# Editing a nanobody against a bacterial signalling protein

The target was a sequence, possibly a single domain, from a hybrid signal transduction histidine kinase and diguanylate cyclase/phosphodiesterase of Alcanivoracaceae.

Target: MSRQEAVDLAVIQELKEVMGADFPRLVVSFVKDGEQRLRAIQGGLVAADVEVVRQQAHSFKGSSGNLGAVRVSALCLEMESAARDGDLAVAASLFDPLREAFESARMRLESL

Starting nanobody: EVQLVESGGGLVQAGGSLRLSCVASGITSSINPMAWYRQPPGNERDWVATIIRFGTFYADSVKGRFTVSRDNAKNTLYLQMNSLEPEDTATYYCWDKDRKIWGQGTLVTVSS

Co-folded model of the target and the binder:
Amino acid sequence: MSRQEAVDLAVIQELKEVMGADFPRLVVSFVKDGEQRLRAIQGGLVAADVEVVRQQAHSFKGSSGNLGAVRVSALCLEMESAARDGDLAVAASLFDPLREAFESARMRLESL
Amino acid sequence: EVQLVESGGGLVQAGGSLRLSCVASGITSSINPMAWYRQPPGNERDWVATIIRFGTFYADSVKGRFTVSRDNAKNTLYLQMNSLEPEDTATYYCWDKDRKIWGQGTLVTVSS
Repeated sequence: MSRQEAVDLAVIQELKEVMGADFPRLVVSFVKDGEQRLRAIQGGLVAADVEVVRQQAHSFKGSSGNLGAVRVSALCLEMESAARDGDLAVAASLFDPLREAFESARMRLESL
Repeated sequence: EVQLVESGGGLVQAGGSLRLSCVASGITSSINPMAWYRQPPGNERDWVATIIRFGTFYADSVKGRFTVSRDNAKNTLYLQMNSLEPEDTATYYCWDKDRKIWGQGTLVTVSS
């Protein structure tokens, strides 16, 4: 059911057509970036560092949105908003859903 | 008949900035995918940046330093290049995905 929500297939198909042989480079870069940002977000949550969480969520929202990882982007928006308001409890509650959304998007992107 | 004409290349010192333009002449659609590629001396053409309707994408080597944009009213694609390094020396080409045409290129030389 959530497979369609993990990525926007219309966005992905257009990217594949435009990028051609370079499309795998976008996927590799996104996966590397996403893994690094998830680690940084987790570190920020553990350290109670709202600014790290806000900054990383903001950046991850942009990169994931551009690649059609719409569920990741939506969760990043929620996390950014919670961190901006100083609500670390809400931000922390979004981490596991965010990691799961990223893994779903990664698997979908790597299978294309 | 559409032609792409790049301009804005030149000689710049490391750390400097340049703005490249790619003007599409003739009848053109304002919302087609376009890209910048570069060919360093003695090397193959390599992808730099792509702009599509819903986003922009960058090679890892230029992320944070280069920005692709366009002015659809002027049928012009731009590449803002900041923090230039000697390794950015290349002939820069724009590419129109839908029409499958390349420009003739504009040379950028970055001296140390």

Residues are numbered sequentially along each chain, without an antibody numbering scheme. Every structure and binding outcome here was computed from models of the complex, and none was measured.

The site was largely helical. The target offered the hydrophobic side chains of Leu15, Val18, Met19, Leu26 and Leu67, together with polar residues such as Asp22, Arg25, Ser29 and Asn66. The nanobody met them mainly with its second binding loop, CDR2, and its framework, where Trp47 lay against target Met19, Asp22 and Leu26, and Asp46 formed a salt bridge with target Arg25.

Each step was made on the working design, meaning the best design up to that point, and compared with it.

## Step 1: W95F

Binder Trp95, in CDR3, had no consistent contact with the target. Replacing it with phenylalanine left predicted binding about the same, and the edit was not kept. The smaller ring made no lasting contact either, which may explain the tolerance, although binder Lys97 gained a hydrogen bond to the backbone of target Val18.

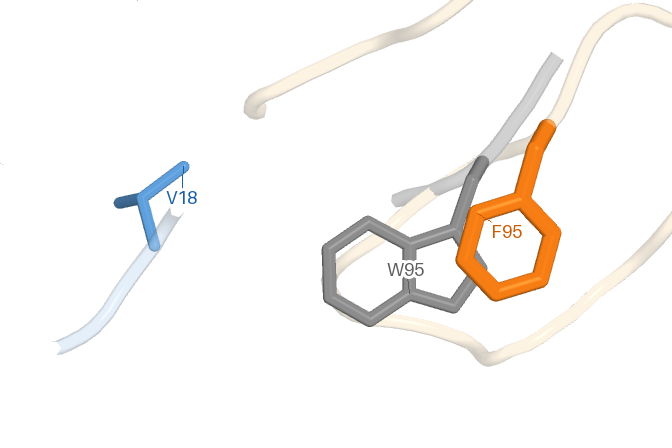
W95F near target Val18, with the old side chain in gray, the new one in orange and the target in blue. The close-ups each come from a single predicted structure, whose polar contacts are dashed; the description keeps to bonds found in a majority of the models.

## Step 2: T50I and F54M

In CDR2, Thr50 rested on target Met19, and Phe54 on target Val11, Glu14 and Leu15. Changing them to isoleucine and methionine was predicted to weaken binding. The variant could not be placed reliably on the target. Losing the flat ring or the threonine hydroxyl may have mattered, but the two effects could not be separated.

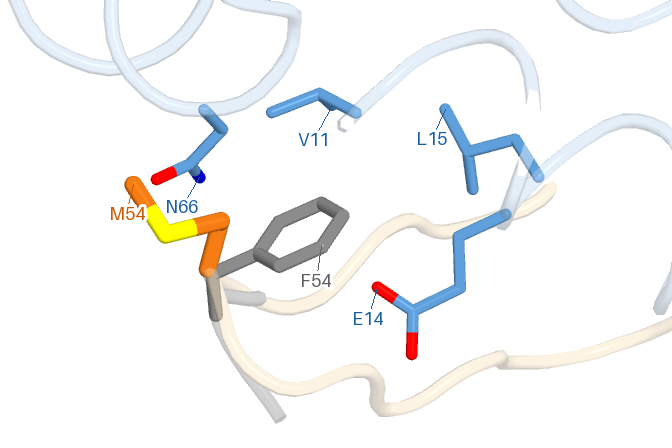
F54M with target Val11, Glu14, Leu15 and Asn66.

## Step 3: K97L

Lys97 of CDR3 lay against target Val18. Leucine in its place was computed to be unfavorable, and no dependable binding arrangement emerged. Leucine might seem a natural partner for valine, and there were no reliable contacts to explain the result.

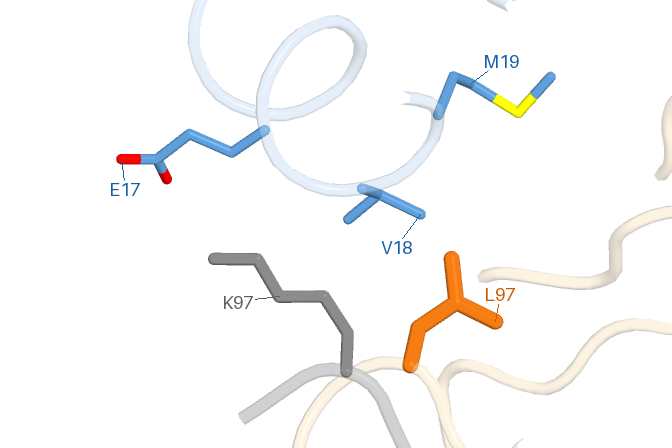
K97L with target Glu17, Val18 and Met19.

## Step 4: F57Y

Phe57 of CDR2 sat among target Leu15, Leu26, Asn66 and Leu67. Adding a hydroxyl to make tyrosine was predicted to strengthen binding greatly, and F57Y entered the working design.

The ring still touched target Leu15, Leu26 and Asn66, though no longer Leu67, and Tyr57 formed a hydrogen bond to the Asn66 backbone. Tyrosine probably suited this spot because it could cover hydrophobic side chains while pairing with a polar group beside them. Other contacts rearranged, and binder Tyr37 lost its hydrogen bond to target Asp22.

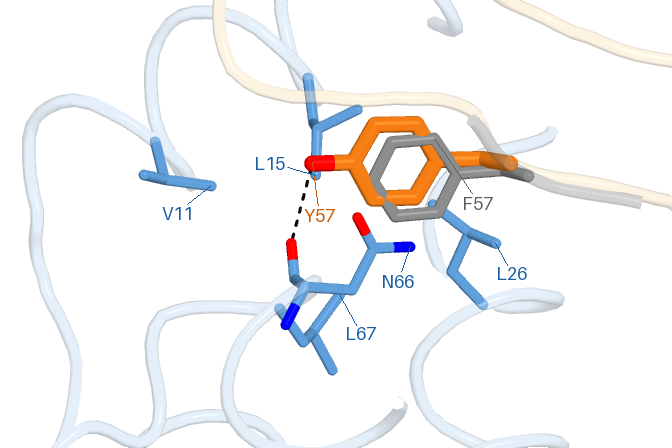
F57Y among target Val11, Leu15, Leu26, Asn66 and Leu67.

## Step 5: N32Y

Asn32, in CDR1, did not consistently reach the target. A tyrosine there was predicted to destabilize the complex. It found no regular partner either, while binder Ile52 replaced Thr50 against target Val18 and binder Lys97 lost contact with target Glu17. The cost may have been indirect.

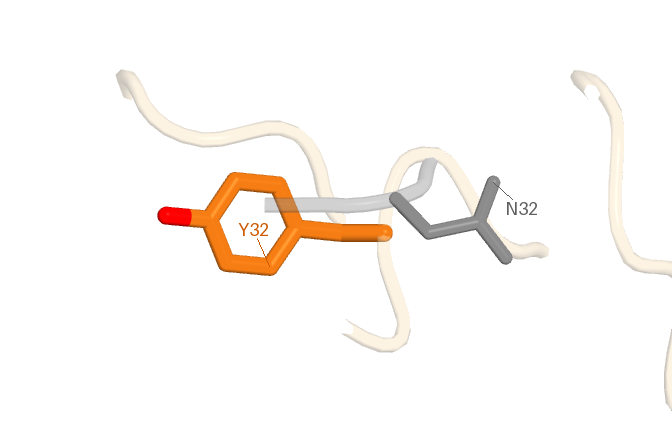
N32Y, with no target residue close enough to be drawn.

## Step 6: P33Y and Y57W

Pro33 of CDR1 touched target Val18, while Tyr57 held target Leu15, Leu26 and Asn66. Enlarging both was computed to be strongly unfavorable, leaving the binder's placement uncertain. Crowding was a possible cause, but this pair could not show which edit was responsible.

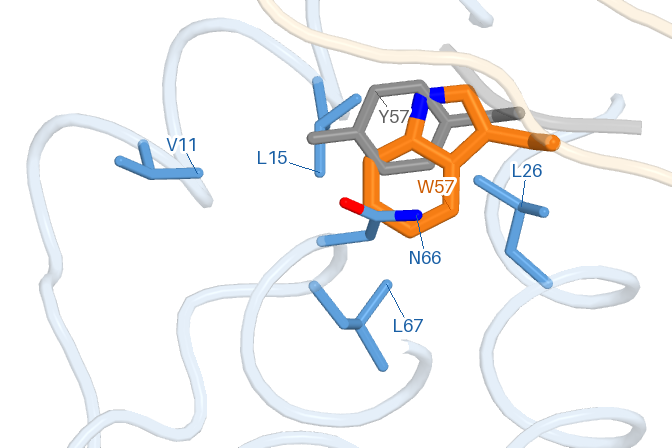
Y57W with target Val11, Leu15, Leu26, Asn66 and Leu67.

## Step 7: Y57F and D98K

These edits removed the hydroxyl of Tyr57, which bonded to the backbone of target Asn66, and reversed the charge of CDR3 Asp98, which had no regular target partner. Predicted binding weakened sharply.

Phe57 returned to its original packing without the hydrogen bond, and Lys98 stayed unengaged. Given step 4, the missing hydroxyl was the likelier cause, though the charge reversal may have contributed.

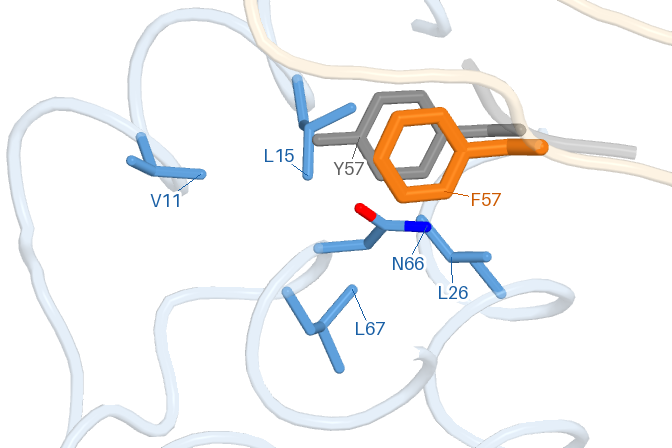
Y57F with target Val11, Leu15, Leu26, Asn66 and Leu67.

## Step 8: Y57W

Here the only edit was to replace Tyr57, on target Leu15, Leu26 and Asn66, with tryptophan. This was predicted to destabilize the complex greatly.

Trp57 kept all three partners and hydrogen-bonded to both the backbone and the side chain of Asn66, so its own contacts did not explain the loss. The larger ring may have displaced its neighbours, as binder Ile52 left target Leu15 and binder Phe54 left target Ala10. An extra hydrogen bond did not guarantee a better prediction.

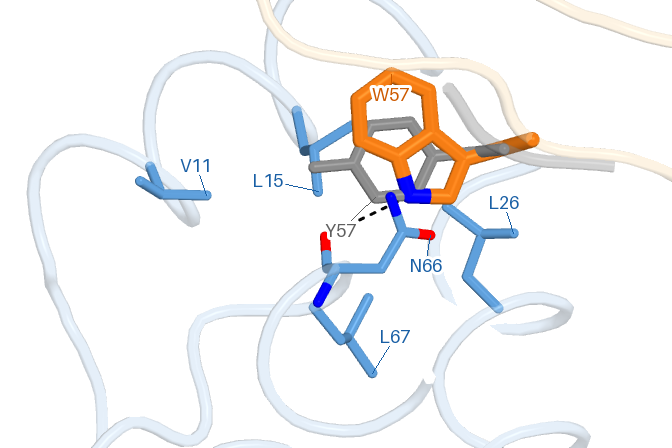
Y57W surrounded by target Val11, Leu15, Leu26, Asn66 and Leu67.

## Step 9: R53K and Y57P

Arg53 of CDR2 formed a salt bridge with target Glu14, and Tyr57 occupied its place beside target Asn66. Lysine and proline together were computed to be highly unfavorable, with no trustworthy model of the bound state. Lysine preserved the charge, whereas proline removed both ring and hydroxyl and constrained the backbone. That made proline the more plausible cause, although it was not tested alone.

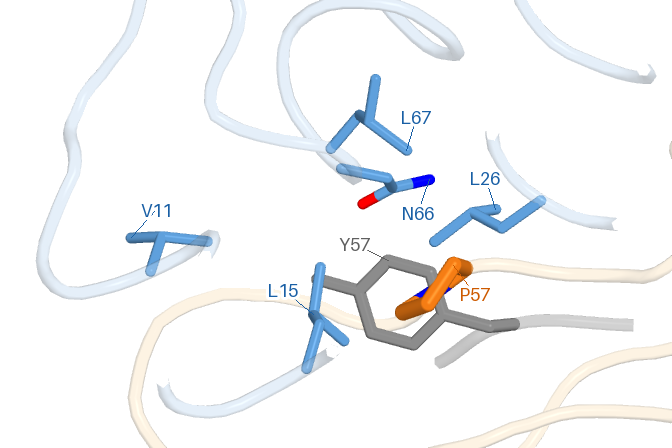
Y57P with target Val11, Leu15, Leu26, Asn66 and Leu67.

## Step 10: P33L and G55S

Pro33 rested on target Val18, and Gly55 of CDR2 only grazed target Asn66. Leucine and serine at these positions were predicted to strengthen binding, and both joined F57Y in the working design.

Leu33 stayed on Val18, while Ser55 lay against target Ser63 and hydrogen-bonded to its backbone. The whole binder also shifted. Its Tyr37 regained target Asp22, Trp47 reached target Arg25, and Thr50 moved onto target Leu26. Binder Tyr57 now sat among target Leu26, Phe30, Ser63 and Leu67, with hydrogen bonds to Asn66 and the Ser63 backbone. The gain may have come from this new seating, and neither edit could be credited alone.

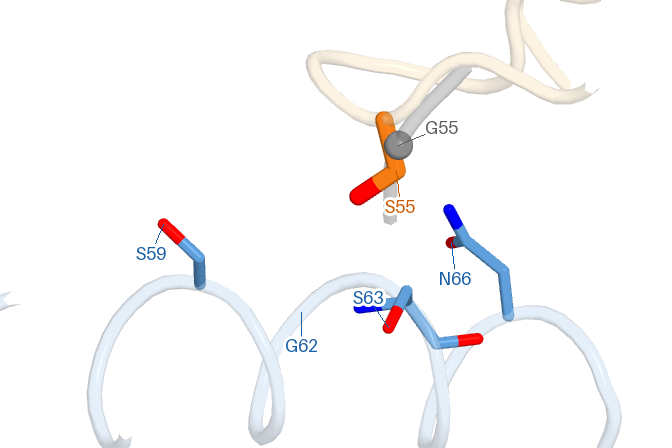
G55S with target Ser59, Gly62, Ser63 and Asn66, the old binder laid onto the new pose.

## Step 11: L33E and S55D

Binder Leu33 covered target Val18, and Ser55 bonded to the backbone of target Ser63. Making both acidic was predicted to weaken binding severely, and no convincing complex was found. Burying a carboxylate against valine is costly, and aspartate cannot normally donate a hydrogen bond as serine does, so either edit could have hurt.

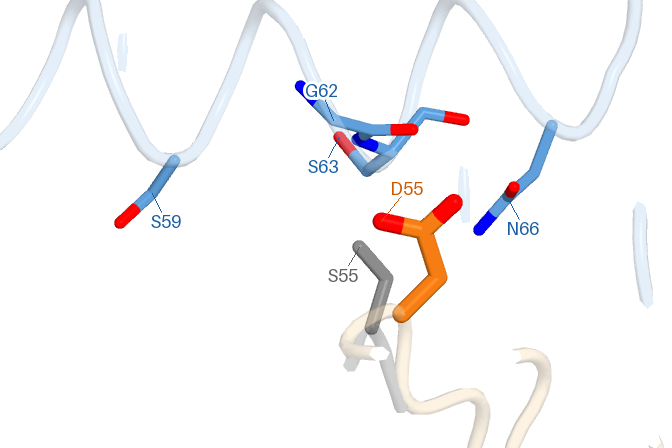
S55D with target Ser59, Gly62, Ser63 and Asn66, the variant laid onto the earlier design's pose.

## Step 12: Y57F

In the shifted arrangement, Tyr57 bonded to target Asn66 and the Ser63 backbone. Removing just its hydroxyl was computed to be strongly unfavorable.

Phe57 packed against target Leu26, Ser29, Phe30 and Leu67 but made neither bond, and a new one from binder Ser55 to Asn66 evidently did not compensate. Together with step 4, this suggested that the hydroxyl mattered in both arrangements.

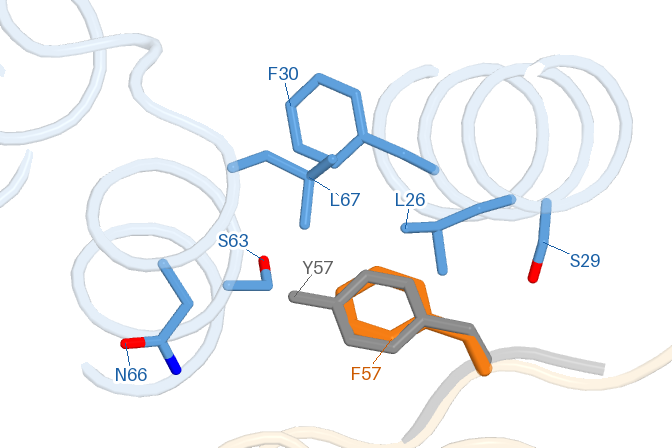
Y57F with target Leu26, Ser29, Phe30, Ser63, Asn66 and Leu67.

## Step 13: N32Y

Binder Asn32 still lacked a regular target partner when tyrosine was tried again. Predicted binding was essentially unchanged, and asparagine stayed. Tyr32 merely brushed target Asn66, probably too lightly to help. The contrast with step 5 showed how an edit's computed effect can depend on the rest of the design.

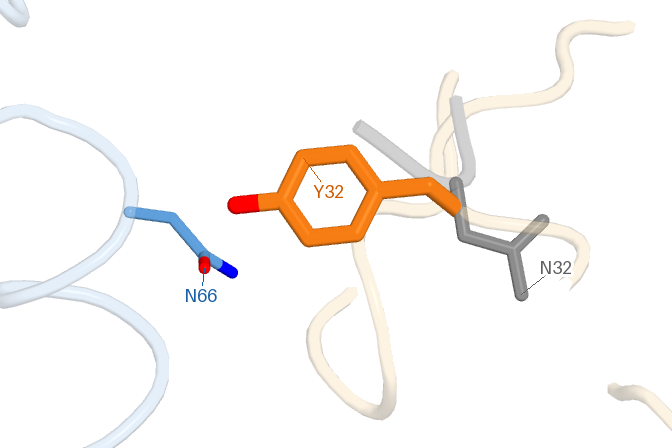
N32Y near target Asn66.

## Step 14: R53Q and S55I

Binder Arg53 now hydrogen-bonded to target Asn66, and Ser55 to the backbone of target Ser63. Glutamine and isoleucine were predicted to destabilize the complex greatly.

Gln53 made no lasting contact, Ile55 touched target Gly62 and Ser63 without a hydrogen bond, and binder Thr50 left target Leu26. Losing both polar links at once may account for the size of the penalty.

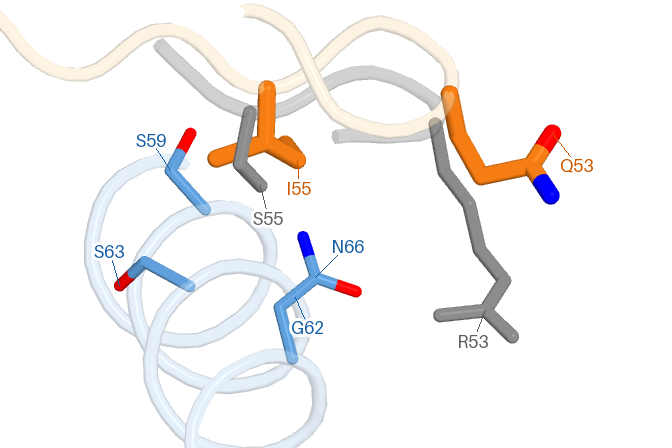
S55I and R53Q with target Ser59, Gly62, Ser63 and Asn66.

## Step 15: S55Y

Ser55, bonded to the backbone of target Ser63, was exchanged for tyrosine. The edit was predicted to weaken binding. The ring spread over target Ser59, Gly62 and Ser63, but the bond disappeared and binder Thr50 again lost target Leu26. Tyrosine's hydroxyl probably lay too far out to stand in for serine's.

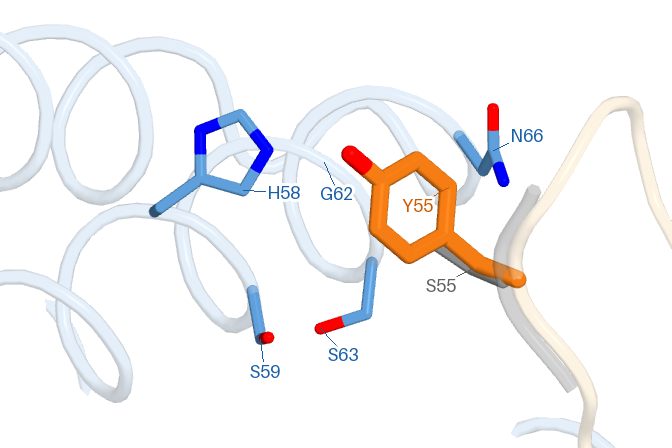
S55Y with target His58, Ser59, Gly62, Ser63 and Asn66.

## Step 16: Y57W

Tyr57 packed among target Leu26, Phe30 and Leu67 and bonded to Ser63 and Asn66. Tryptophan in this setting was computed to be highly unfavorable, and the binder could not be positioned with confidence. As in step 8, the bulkier ring may have fitted poorly.

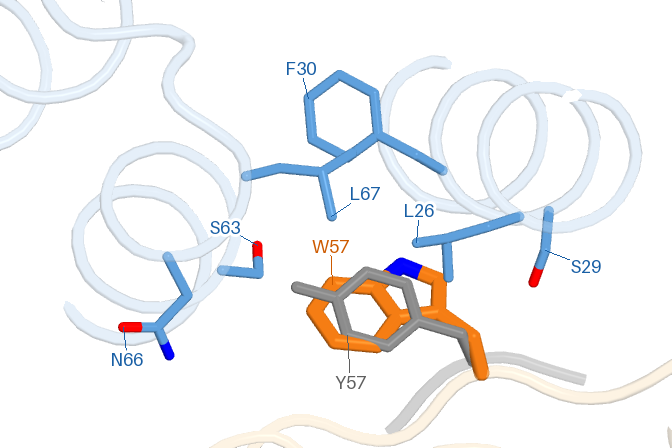
Y57W with target Leu26, Ser29, Phe30, Ser63, Asn66 and Leu67.

## Step 17: T56D

Thr56 lay between two interface residues of CDR2 but had no persistent target contact itself. Aspartate there was predicted to destabilize the complex.

Asp56 also stayed off the target. Binder Lys97 gained a salt bridge with target Glu14, while Thr50 lost target Leu26. A change in loop shape was possible, but the contacts gave no clear explanation.

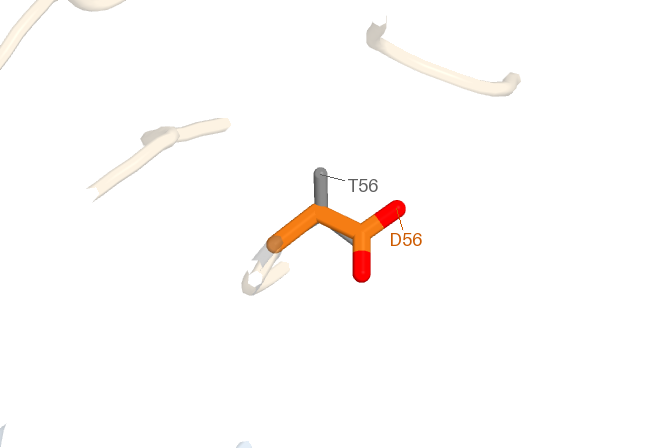
T56D, with no target residue near enough to be shown.

## Step 18: K97G

Lys97 of CDR3 still leaned on target Val18. Removing its side chain was predicted to stabilize the complex, and K97G was carried into the working design.

Gly97 hardly reached Val18, but binder Leu33 now extended its packing to target Met19. Since leucine at position 97 had been unfavorable in the starting design, the benefit may have come from extra room or backbone freedom more than from losing the charge.

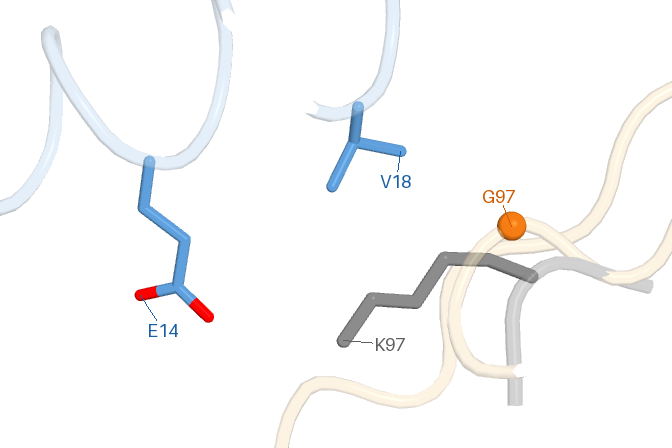
K97G with target Glu14 and Val18.

## Step 19: S55V

Ser55, still bonded to the backbone of target Ser63, was changed to valine. The result was computed to be unfavorable. Val55 touched target Gly62 and Ser63 but offered no hydroxyl. As with tyrosine, added packing apparently could not replace the hydrogen bond.

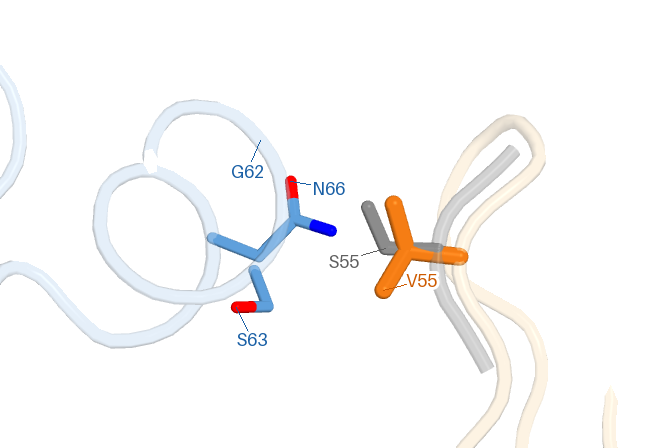
S55V with target Gly62, Ser63 and Asn66.

## The final design

The best design came from step 18 and carried P33L, G55S, F57Y and K97G. It was predicted to bind far more strongly than the starting nanobody, and its interface was modelled with confidence.

Final nanobody: EVQLVESGGGLVQAGGSLRLSCVASGITSSINLMAWYRQPPGNERDWVATIIRFSTYYADSVKGRFTVSRDNAKNTLYLQMNSLEPEDTATYYCWDGDRKIWGQGTLVTVSS

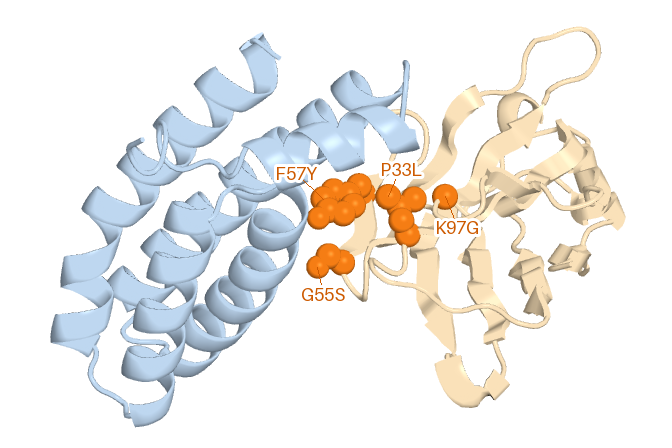
The final complex, with the target in pale blue, the binder in pale orange and the side chains that differ from the start as orange spheres.

## What this target wants from a binder

The predictions most clearly favored tyrosine at binder position 57, with its ring against target Leu26, Phe30 and Leu67 and hydrogen bonds to Ser63 and Asn66. At position 55 they favored serine, a small side chain able to bond to the target's Ser63 backbone. Leucine at 33, introduced with that serine, covered target Val18 and Met19, and glycine was preferred to lysine at 97.

The framework supplied much of the remaining interface, with Trp47 on target Met19 and Leu26, Tyr37 bonded to target Asp22, and Asp46 and Asp60 paired with target Arg25 and Lys32. These positions were never edited, so their importance was inferred from contacts alone.

The predictions disfavored phenylalanine or tryptophan at 57, larger or hydrophobic replacements for Ser55, aspartate at 56, and acidic residues at 33 and 55 together. Overall, they rewarded well-placed hydroxyls beside hydrophobic packing more consistently than added bulk.